# Fitting a minibinder to the thioesterase YbgC

A tyrosine projects from a helix of YbgC, an acyl-CoA thioester hydrolase from Pseudomonadota, beside the exposed edge of a β-sheet. That corner was the site for a 64-residue minibinder. All structures and binding effects described here were predicted by a model, and none is an experimental finding.

Target sequence: MTHTFDLRVYYEDVDLGGIVYYANYLRFIERARTEWIREMGIAQGALKDEAGVVFVVRRLEADYLSPARYDDQLQVRTALVEHRRTSLTLTQEVWRGETRMFSALVVLVSMSLEGRPVRLPAGLRL

Starting binder: EEIAIEFKLPLEDFLNFDLGKKEDKEKFFEALEKIHELQQQGERFRIVLEEFNNFTFTVRVERI

This is the structural model for those sequences.
């Protein structure tokens, strides 16, 4: 099942030439990931405050395929590829209509505040 | 002909364009210039981030 998250590119997202900064794609997909996790049953603030568990990125491979520009309407598509005891592997793609602008493979780990991997939260509805 | 730039820095520094300590900046500057050039030319590229230790990431930038 693929999750979608829509957004528009604003002036804050781009350089003087109107092209989206490389780091902002990572911020776009983080927002989408937050909403995906919420839909899967996890309020991350509560998870942190009540269980001392956060999701952190362990690895991210990002292909920048075509530059997005000011005022583009984009859609982030997030899909689960694999889950393990302490980790999730996701694909996250940024699309403008039928053009794929960006594609990432993201490995998340559930982690204690002391920095140790822990089992994925029980409330996560995969 | 594929050229890779590889360096280590905290993830937040990479995301915020923060150069950190002087001795660590040269590769990061090179990577930023390369990314800018590739974006201006509409070229495709890959960034790989992998946790190294203590919230420091290995960062690799390469053309694809």
């Amino acid at each position: 099942m693929t999750h979608t998250f829509d957004l528009r590119v604003y002036y804050e997202d781009v350089d003087l030439g109107g092209i989206v900064y490389y780091a902002n794609y990572l911020r776009f997909i983080e927002r989408a990931r937050t909403e995906w996790i919420r839909e899967m049953g996890i309020a991350q603030g509560a998870l942190k405050d009540e269980a001392g568990v956060v999701f952190v990125v362990r690895r991210l491979e990002a292909d920048y395929l075509s530059p997005a520009r000011y005022d583009d309407q984009l859609q982030v598509r997030t899909a689960l590829v694999e889950h393990r005891r302490t980790s999730l592997t996701l694909t996250q793609e940024v699309w403008r209509g039928e053009t794929r602008m960006f594609s990432a493979l993201v490995v998340l780990v559930s982690m204690s505040l002391e920095g140790r991997p822990v089992r994925l939260p029980a409330g996560l509805r995969l | 002909e594929e050229i890779a730039i590889e360096f280590k820095l905290p993830l937040e520094d990479f995301l915020n364009f923060d150069l950190g300590k002087k001795e660590d900046k040269e590769k990061f500057f090179e990577a930023l210039e390369k990314i800018h050039e590739l974006q201006q030319q509409g070229e495709r590229f890959r960034i790989v981030l992998e946790e190294f230790n203590n919230f420091t990431f290995t960062v690799r930038v390469e053309r694809i």

At the outset, the binder's second strand paired with the target's edge strand, hydrogen bonding to the backbone of target R58, L60, A62 and Y64. Binder F14, F17, L32, I35 and I47 surrounded the tyrosine, target Y22. Each mutant was made from, and compared with, the best design so far, called the baseline. Mutations always refer to the binder.

## Mutant 1

L15W, I35V, Q39M and L49I made a far poorer predicted binder, with no reliable docking. L15 had rested against target A23 and L26, I35 against Y22 and L49 against L60, while Q39 had hydrogen bonded to the target's V20 backbone. Methionine cannot replace that bond, though the reshaped hydrophobic side chains may have mattered as much.

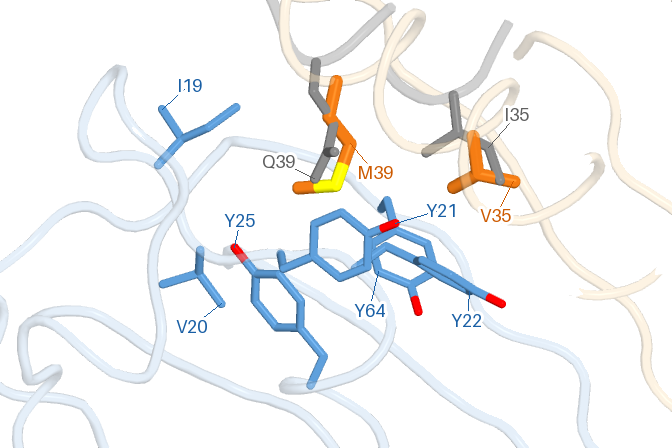
Q39M and I35V near target I19, V20 and Y22, with old side chains gray, new ones orange and target residues blue. Dashes in these pictures mark polar contacts in a single prediction; a bond that most other predictions lack is treated as absent in the text.

## Mutant 2

With L15V, L32F, E50Q and E51F, predicted binding was essentially unchanged, and the baseline stayed. Q50 traded a salt bridge to target R59 for a hydrogen bond. F51 lost the salt bridge to target R58 but kept the backbone pairing and reached V57. F32 still met target Y22, while V15 and F14 lost their contacts. Neither salt bridge seemed indispensable.

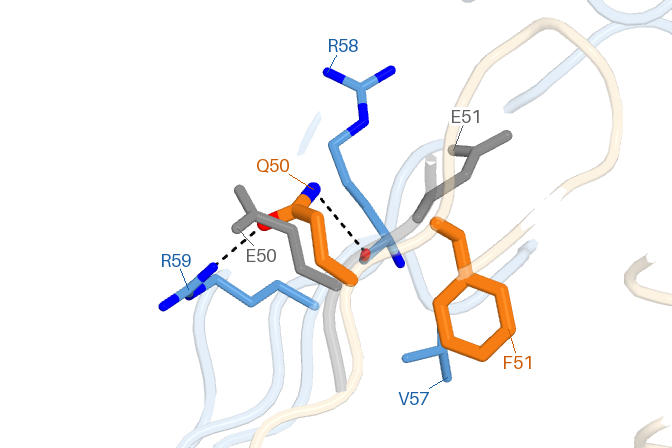
E51F and E50Q beside target V57, R58 and R59.

## Mutant 3

L32I, F45E, E50F and F57I were predicted to be strongly deleterious. No dependable complex emerged. F45E put a charge where a ring had lain against target Y64, and E50F removed the partner of target R59, both plausible costs. L32 had contacted target Y22, whereas F57 had only grazed the target.

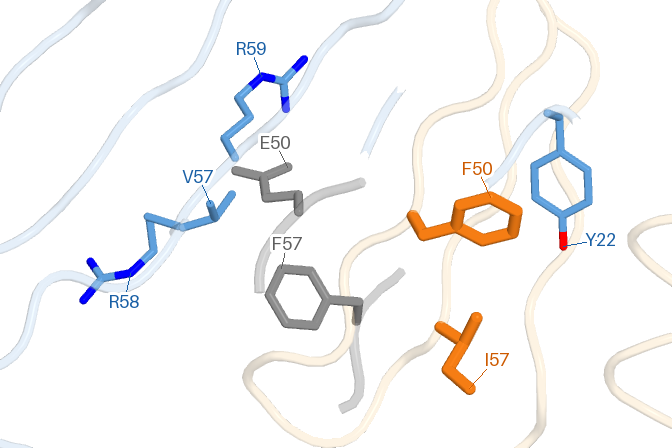
E50F and F57I, laid onto the baseline's pose, near target V57, R58 and R59.

## Mutant 4

The modelled interaction got much weaker with R44M, F45W, I47S and L49K, and the binder's placement became uncertain. R44 and F45 had contacted target L65 and Y64. I47 had lain between target Y22 and Y64, and L49 against L60, so serine and lysine probably suited that hydrophobic face badly.

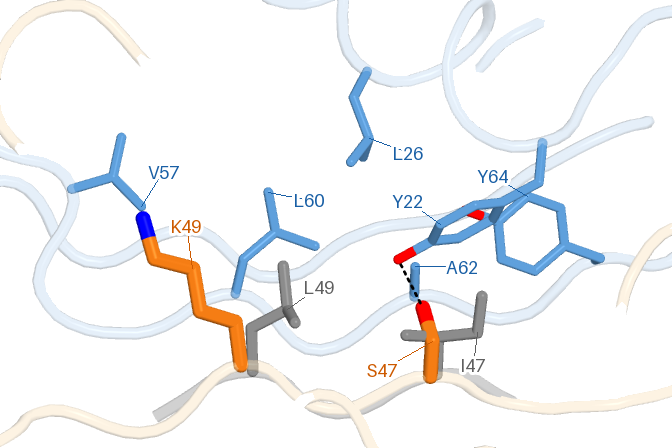
I47S and L49K among target Y22, L26, L60 and Y64.

## Mutant 5

R44Q, F45Y and V59M gave a far better predicted binder, which became the baseline. Q44, in the loop before the pairing strand, kept arginine's contact with target L65 and added a hydrogen bond to its backbone. Y45 preserved the pairing and packing with target Y64, and M59, on the third strand, just reached target Y22.

The first helix also changed partners: L11 met target V57 and R58, and L15 met V57, while F14 left Y22 and L15 lost its bond to R27. The new hydrogen bond may have secured the strand's end, but no mutation was tested alone.

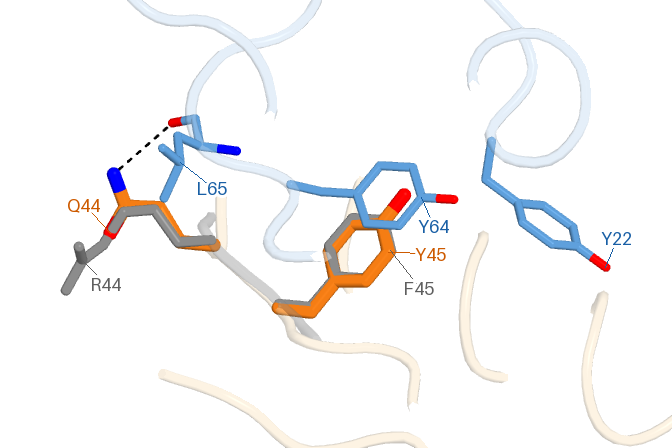
F45Y and R44Q beside target Y22, Y64 and L65.

## Mutant 6

Q39F, V48Q, M59Q and I64G sharply reduced predicted binding, leaving no convincing pose. V48 had packed against target E61 and I64 against D63, while Q39 and M59 had made only glancing contacts. Lost nonpolar surface or crowding by the new ring could be responsible.

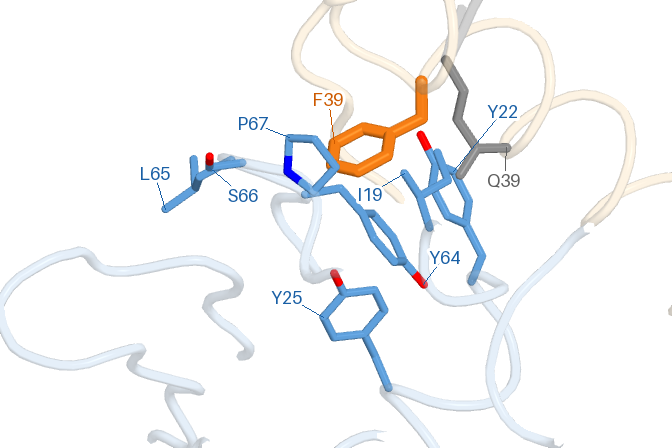
Q39F near target I19, Y22 and Y64.

## Mutant 7

L11V, E12N, L49F and R60E were predicted to be very harmful. F49 gained packing with target L26 and L60, and E60 removed a positive charge near target R59, both seemingly attractive changes. However, the shorter V11 lost target V57 and R58, L15 left V57, and F17 left A23 and R27. Those losses may have outweighed the gains.

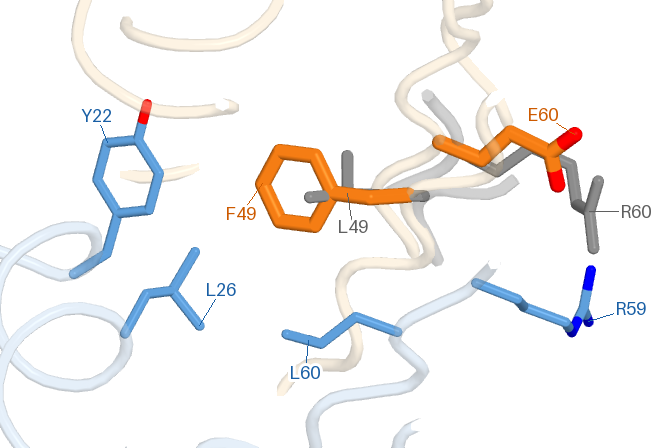
L49F and R60E near target L26, R59 and L60.

## Mutant 8

Predicted binding fell steeply with L11F, F17E and I64K. K64 gained a salt bridge to target D63, but F11 lost leucine's hold on target V57 and R58. E17 hydrogen bonded to target Y21, where phenylalanine had covered A23 and R27. The new polar contacts apparently could not compensate for the lost packing.

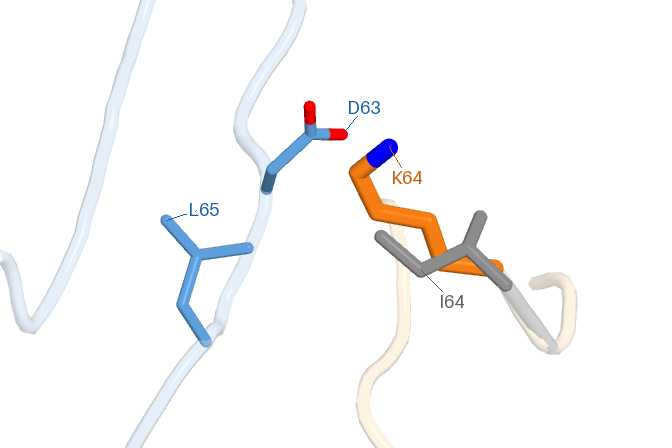
I64K beside target D63 and L65.

## Mutant 9

I35V, E50R and I64V produced a much poorer predicted binder that could not be placed with confidence. E50R turned the salt bridge with target R59 into a likely repulsion, a harsher change than the earlier glutamine. The valines also shortened side chains that had touched target Y22 and D63.

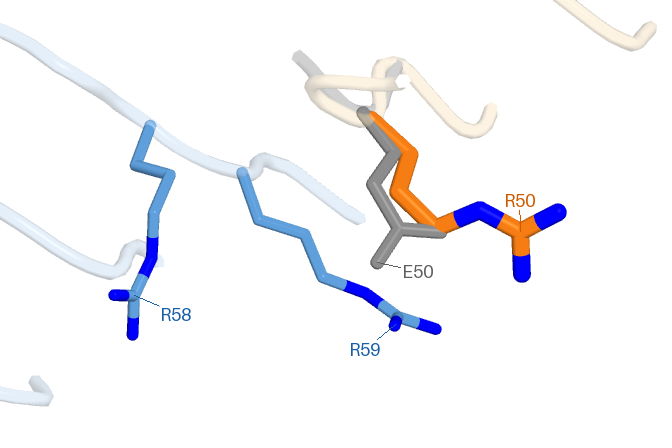
E50R beside target R58 and R59.

## Mutant 10

With L49E, R60H and I64T, the modelled interaction became far weaker. E49 kept the backbone bond to target L60 but brought a carboxylate into hydrophobic surroundings. H60 made no lasting contact, and T64 lost target D63. Despite some gains elsewhere, L11 and L15 again came away from target V57.

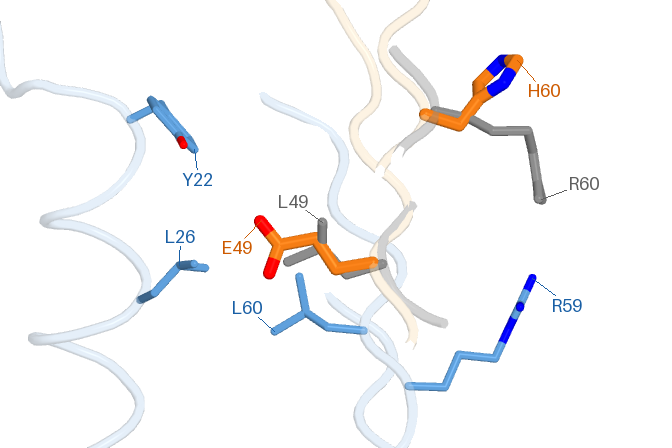
L49E and R60H near target L26, R59 and L60.

## Mutant 11

L11M, L15H and E51D were predicted to be highly deleterious. Neither M11 nor H15 held target V57, and F17 lost target A23 and R27. D51 retained the backbone bond to target R58 without packing against it. Again the first helix appeared to have loosened.

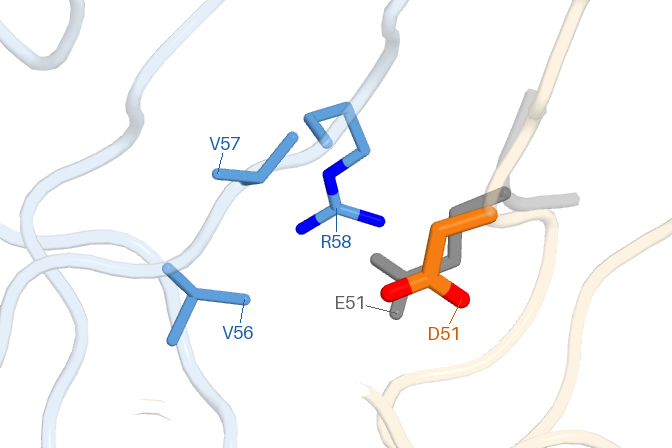
E51D beside target V56, V57 and R58.

## Mutant 12

H36K, Q39E, E51A and I64L improved predicted binding and were carried forward as the baseline. On the second helix, K36 formed a salt bridge with target D15, where histidine had made no lasting contact. E39 packed against target I19, although its charge sat near D15 too. A51 kept both pairing and packing with target R58, and L64 still met D63, while L11 lost R58. The salt bridge is a plausible source of the gain, but it was not isolated.

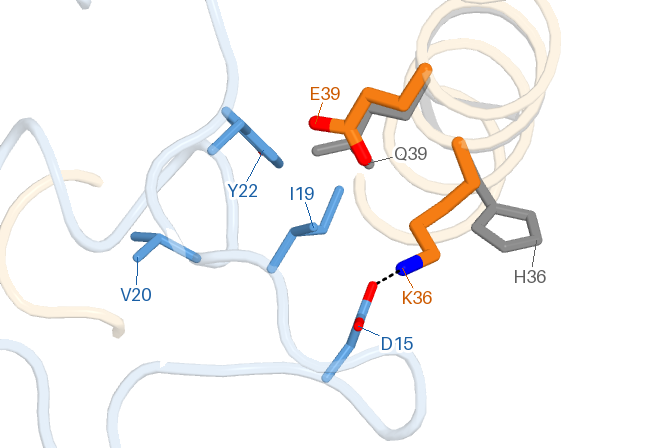
Q39E and H36K near target D15, I19 and Y22.

## Mutant 13

I5V, K21D and V48I were predicted to be neutral and were not kept. Binder positions 5 and 21 had no persistent target contact before or after. I48 packed against target E61 as valine had, so the extra carbon seemed to add little.

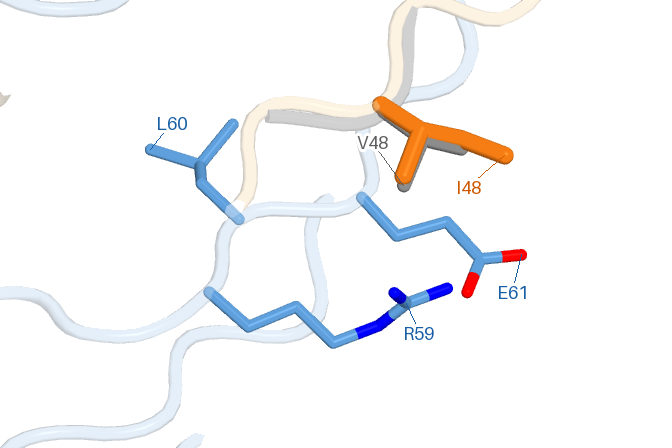
V48I beside target R59, L60 and E61.

## Mutant 14

L11F, F17W, E39V and Q44W greatly reduced predicted binding. W17 added contacts with target Y21 and N24, F11 kept V57, and W44 kept the hydrogen bond to L65. Meanwhile V39 lost target I19, L15 left V57, and E12 and N54 lost hydrogen bonds to the backbone of target V57 and G115. The larger rings may have disturbed the surrounding fit.

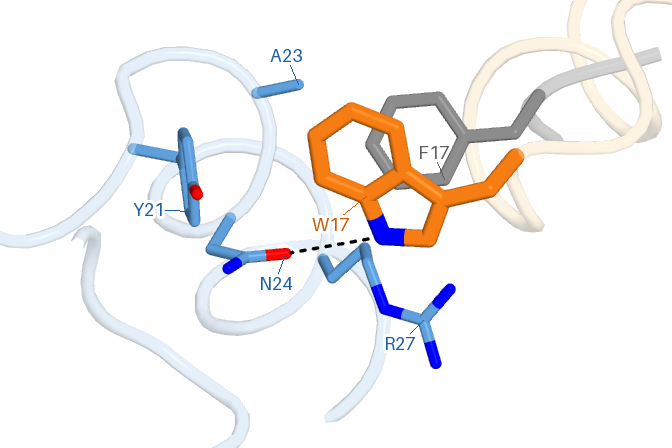
F17W among target Y21, A23, N24 and R27.

## Mutant 15

E12R, Q44N, E50P and N54E made a far poorer predicted binder, without a trustworthy pose. E12, Q44 and N54 had hydrogen bonded to the target backbone at V57, L65 and G115, respectively. Proline removed the salt bridge to target R59 and probably distorted the pairing strand as well.

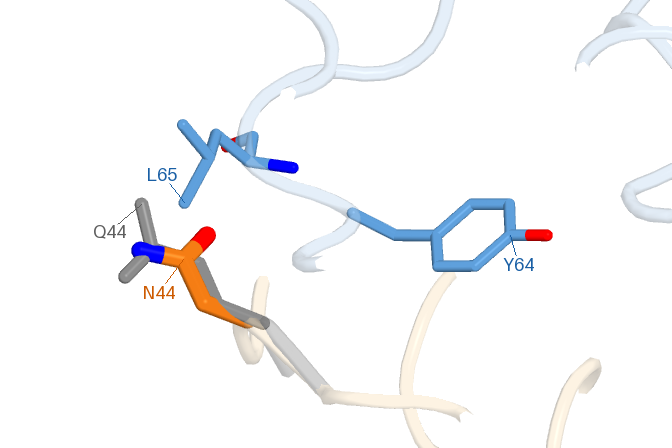
Q44N beside target Y64 and L65.

## Mutant 16

F28E, R46L, V48A and L49Y were predicted to be severely harmful, and the binder shifted. L46 lost the salt bridge to target D63, A48 barely reached E61, and E28 lost a faint contact with Y22. Y49 packed against target L26 and L60, but L11 and E12 left V57. As with F49, a ring here accompanied losses along the first helix, perhaps by wedging it away.

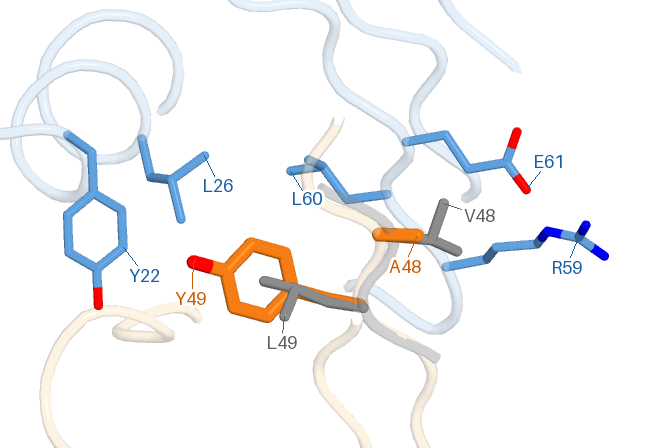
L49Y and V48A near target L26, L60 and E61.

## Mutant 17

N16Q, F28V and I47V left predicted binding about the same, so the baseline stood. Q16 and V28 gave up marginal contacts with target R27 and Y22. V47 lost target Y22 but kept Y64 and the backbone pairing with A62, suggesting that a smaller hydrophobic residue could serve here.

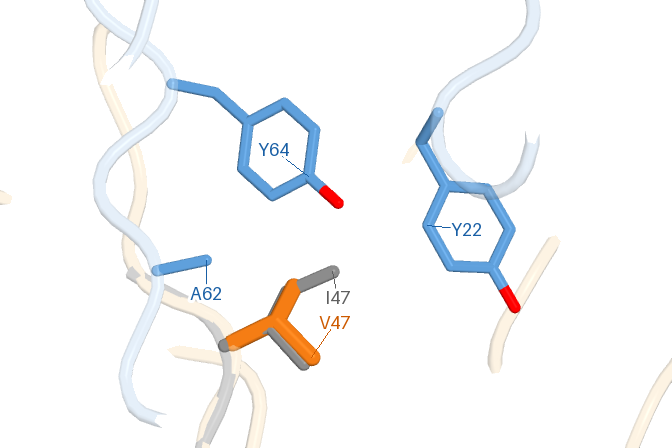
I47V among target Y22, A62 and Y64.

## What the target wants

The best design was mutant 12, carrying H36K, Q39E, R44Q, F45Y, E51A, V59M and I64L. It was a far better predicted binder than the start, with a confidently modelled interface.

Final binder: EEIAIEFKLPLEDFLNFDLGKKEDKEKFFEALEKIKELEQQGEQYRIVLEAFNNFTFTMRVERL

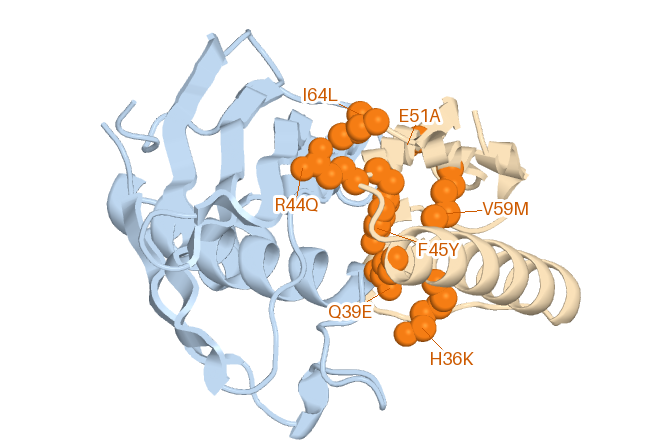
The final complex, with the target pale blue, the binder pale orange and side chains that differ from the start as orange spheres.

Because mutations came in groups, preferences at single positions remain inferences. The predictions favored an intact strand, paired through binder positions 45, 47, 49 and 51, with tyrosine at 45 against target Y64 and aliphatic residues at 47 and 49. Position 51 did not need a charge. Binder L32, I35 and M59 supplied hydrophobic cover for target Y22, L11 and L15 covered target V57, and F17 lay on target A23 and R27.

Around this core, the predictions favored binder K36 opposite target D15, R46 opposite D63, and glutamate or glutamine at 50 opposite R59. Binder E12, Q44 and N54 added hydrogen bonds to the target backbone.

The changes to avoid, all seen in much poorer predicted binders, were charges at binder positions 17, 45 or 49, rings at 11 or 49, and arginine or proline at 50. New local contacts generally failed to improve predicted binding when the first helix lost its packing on the target.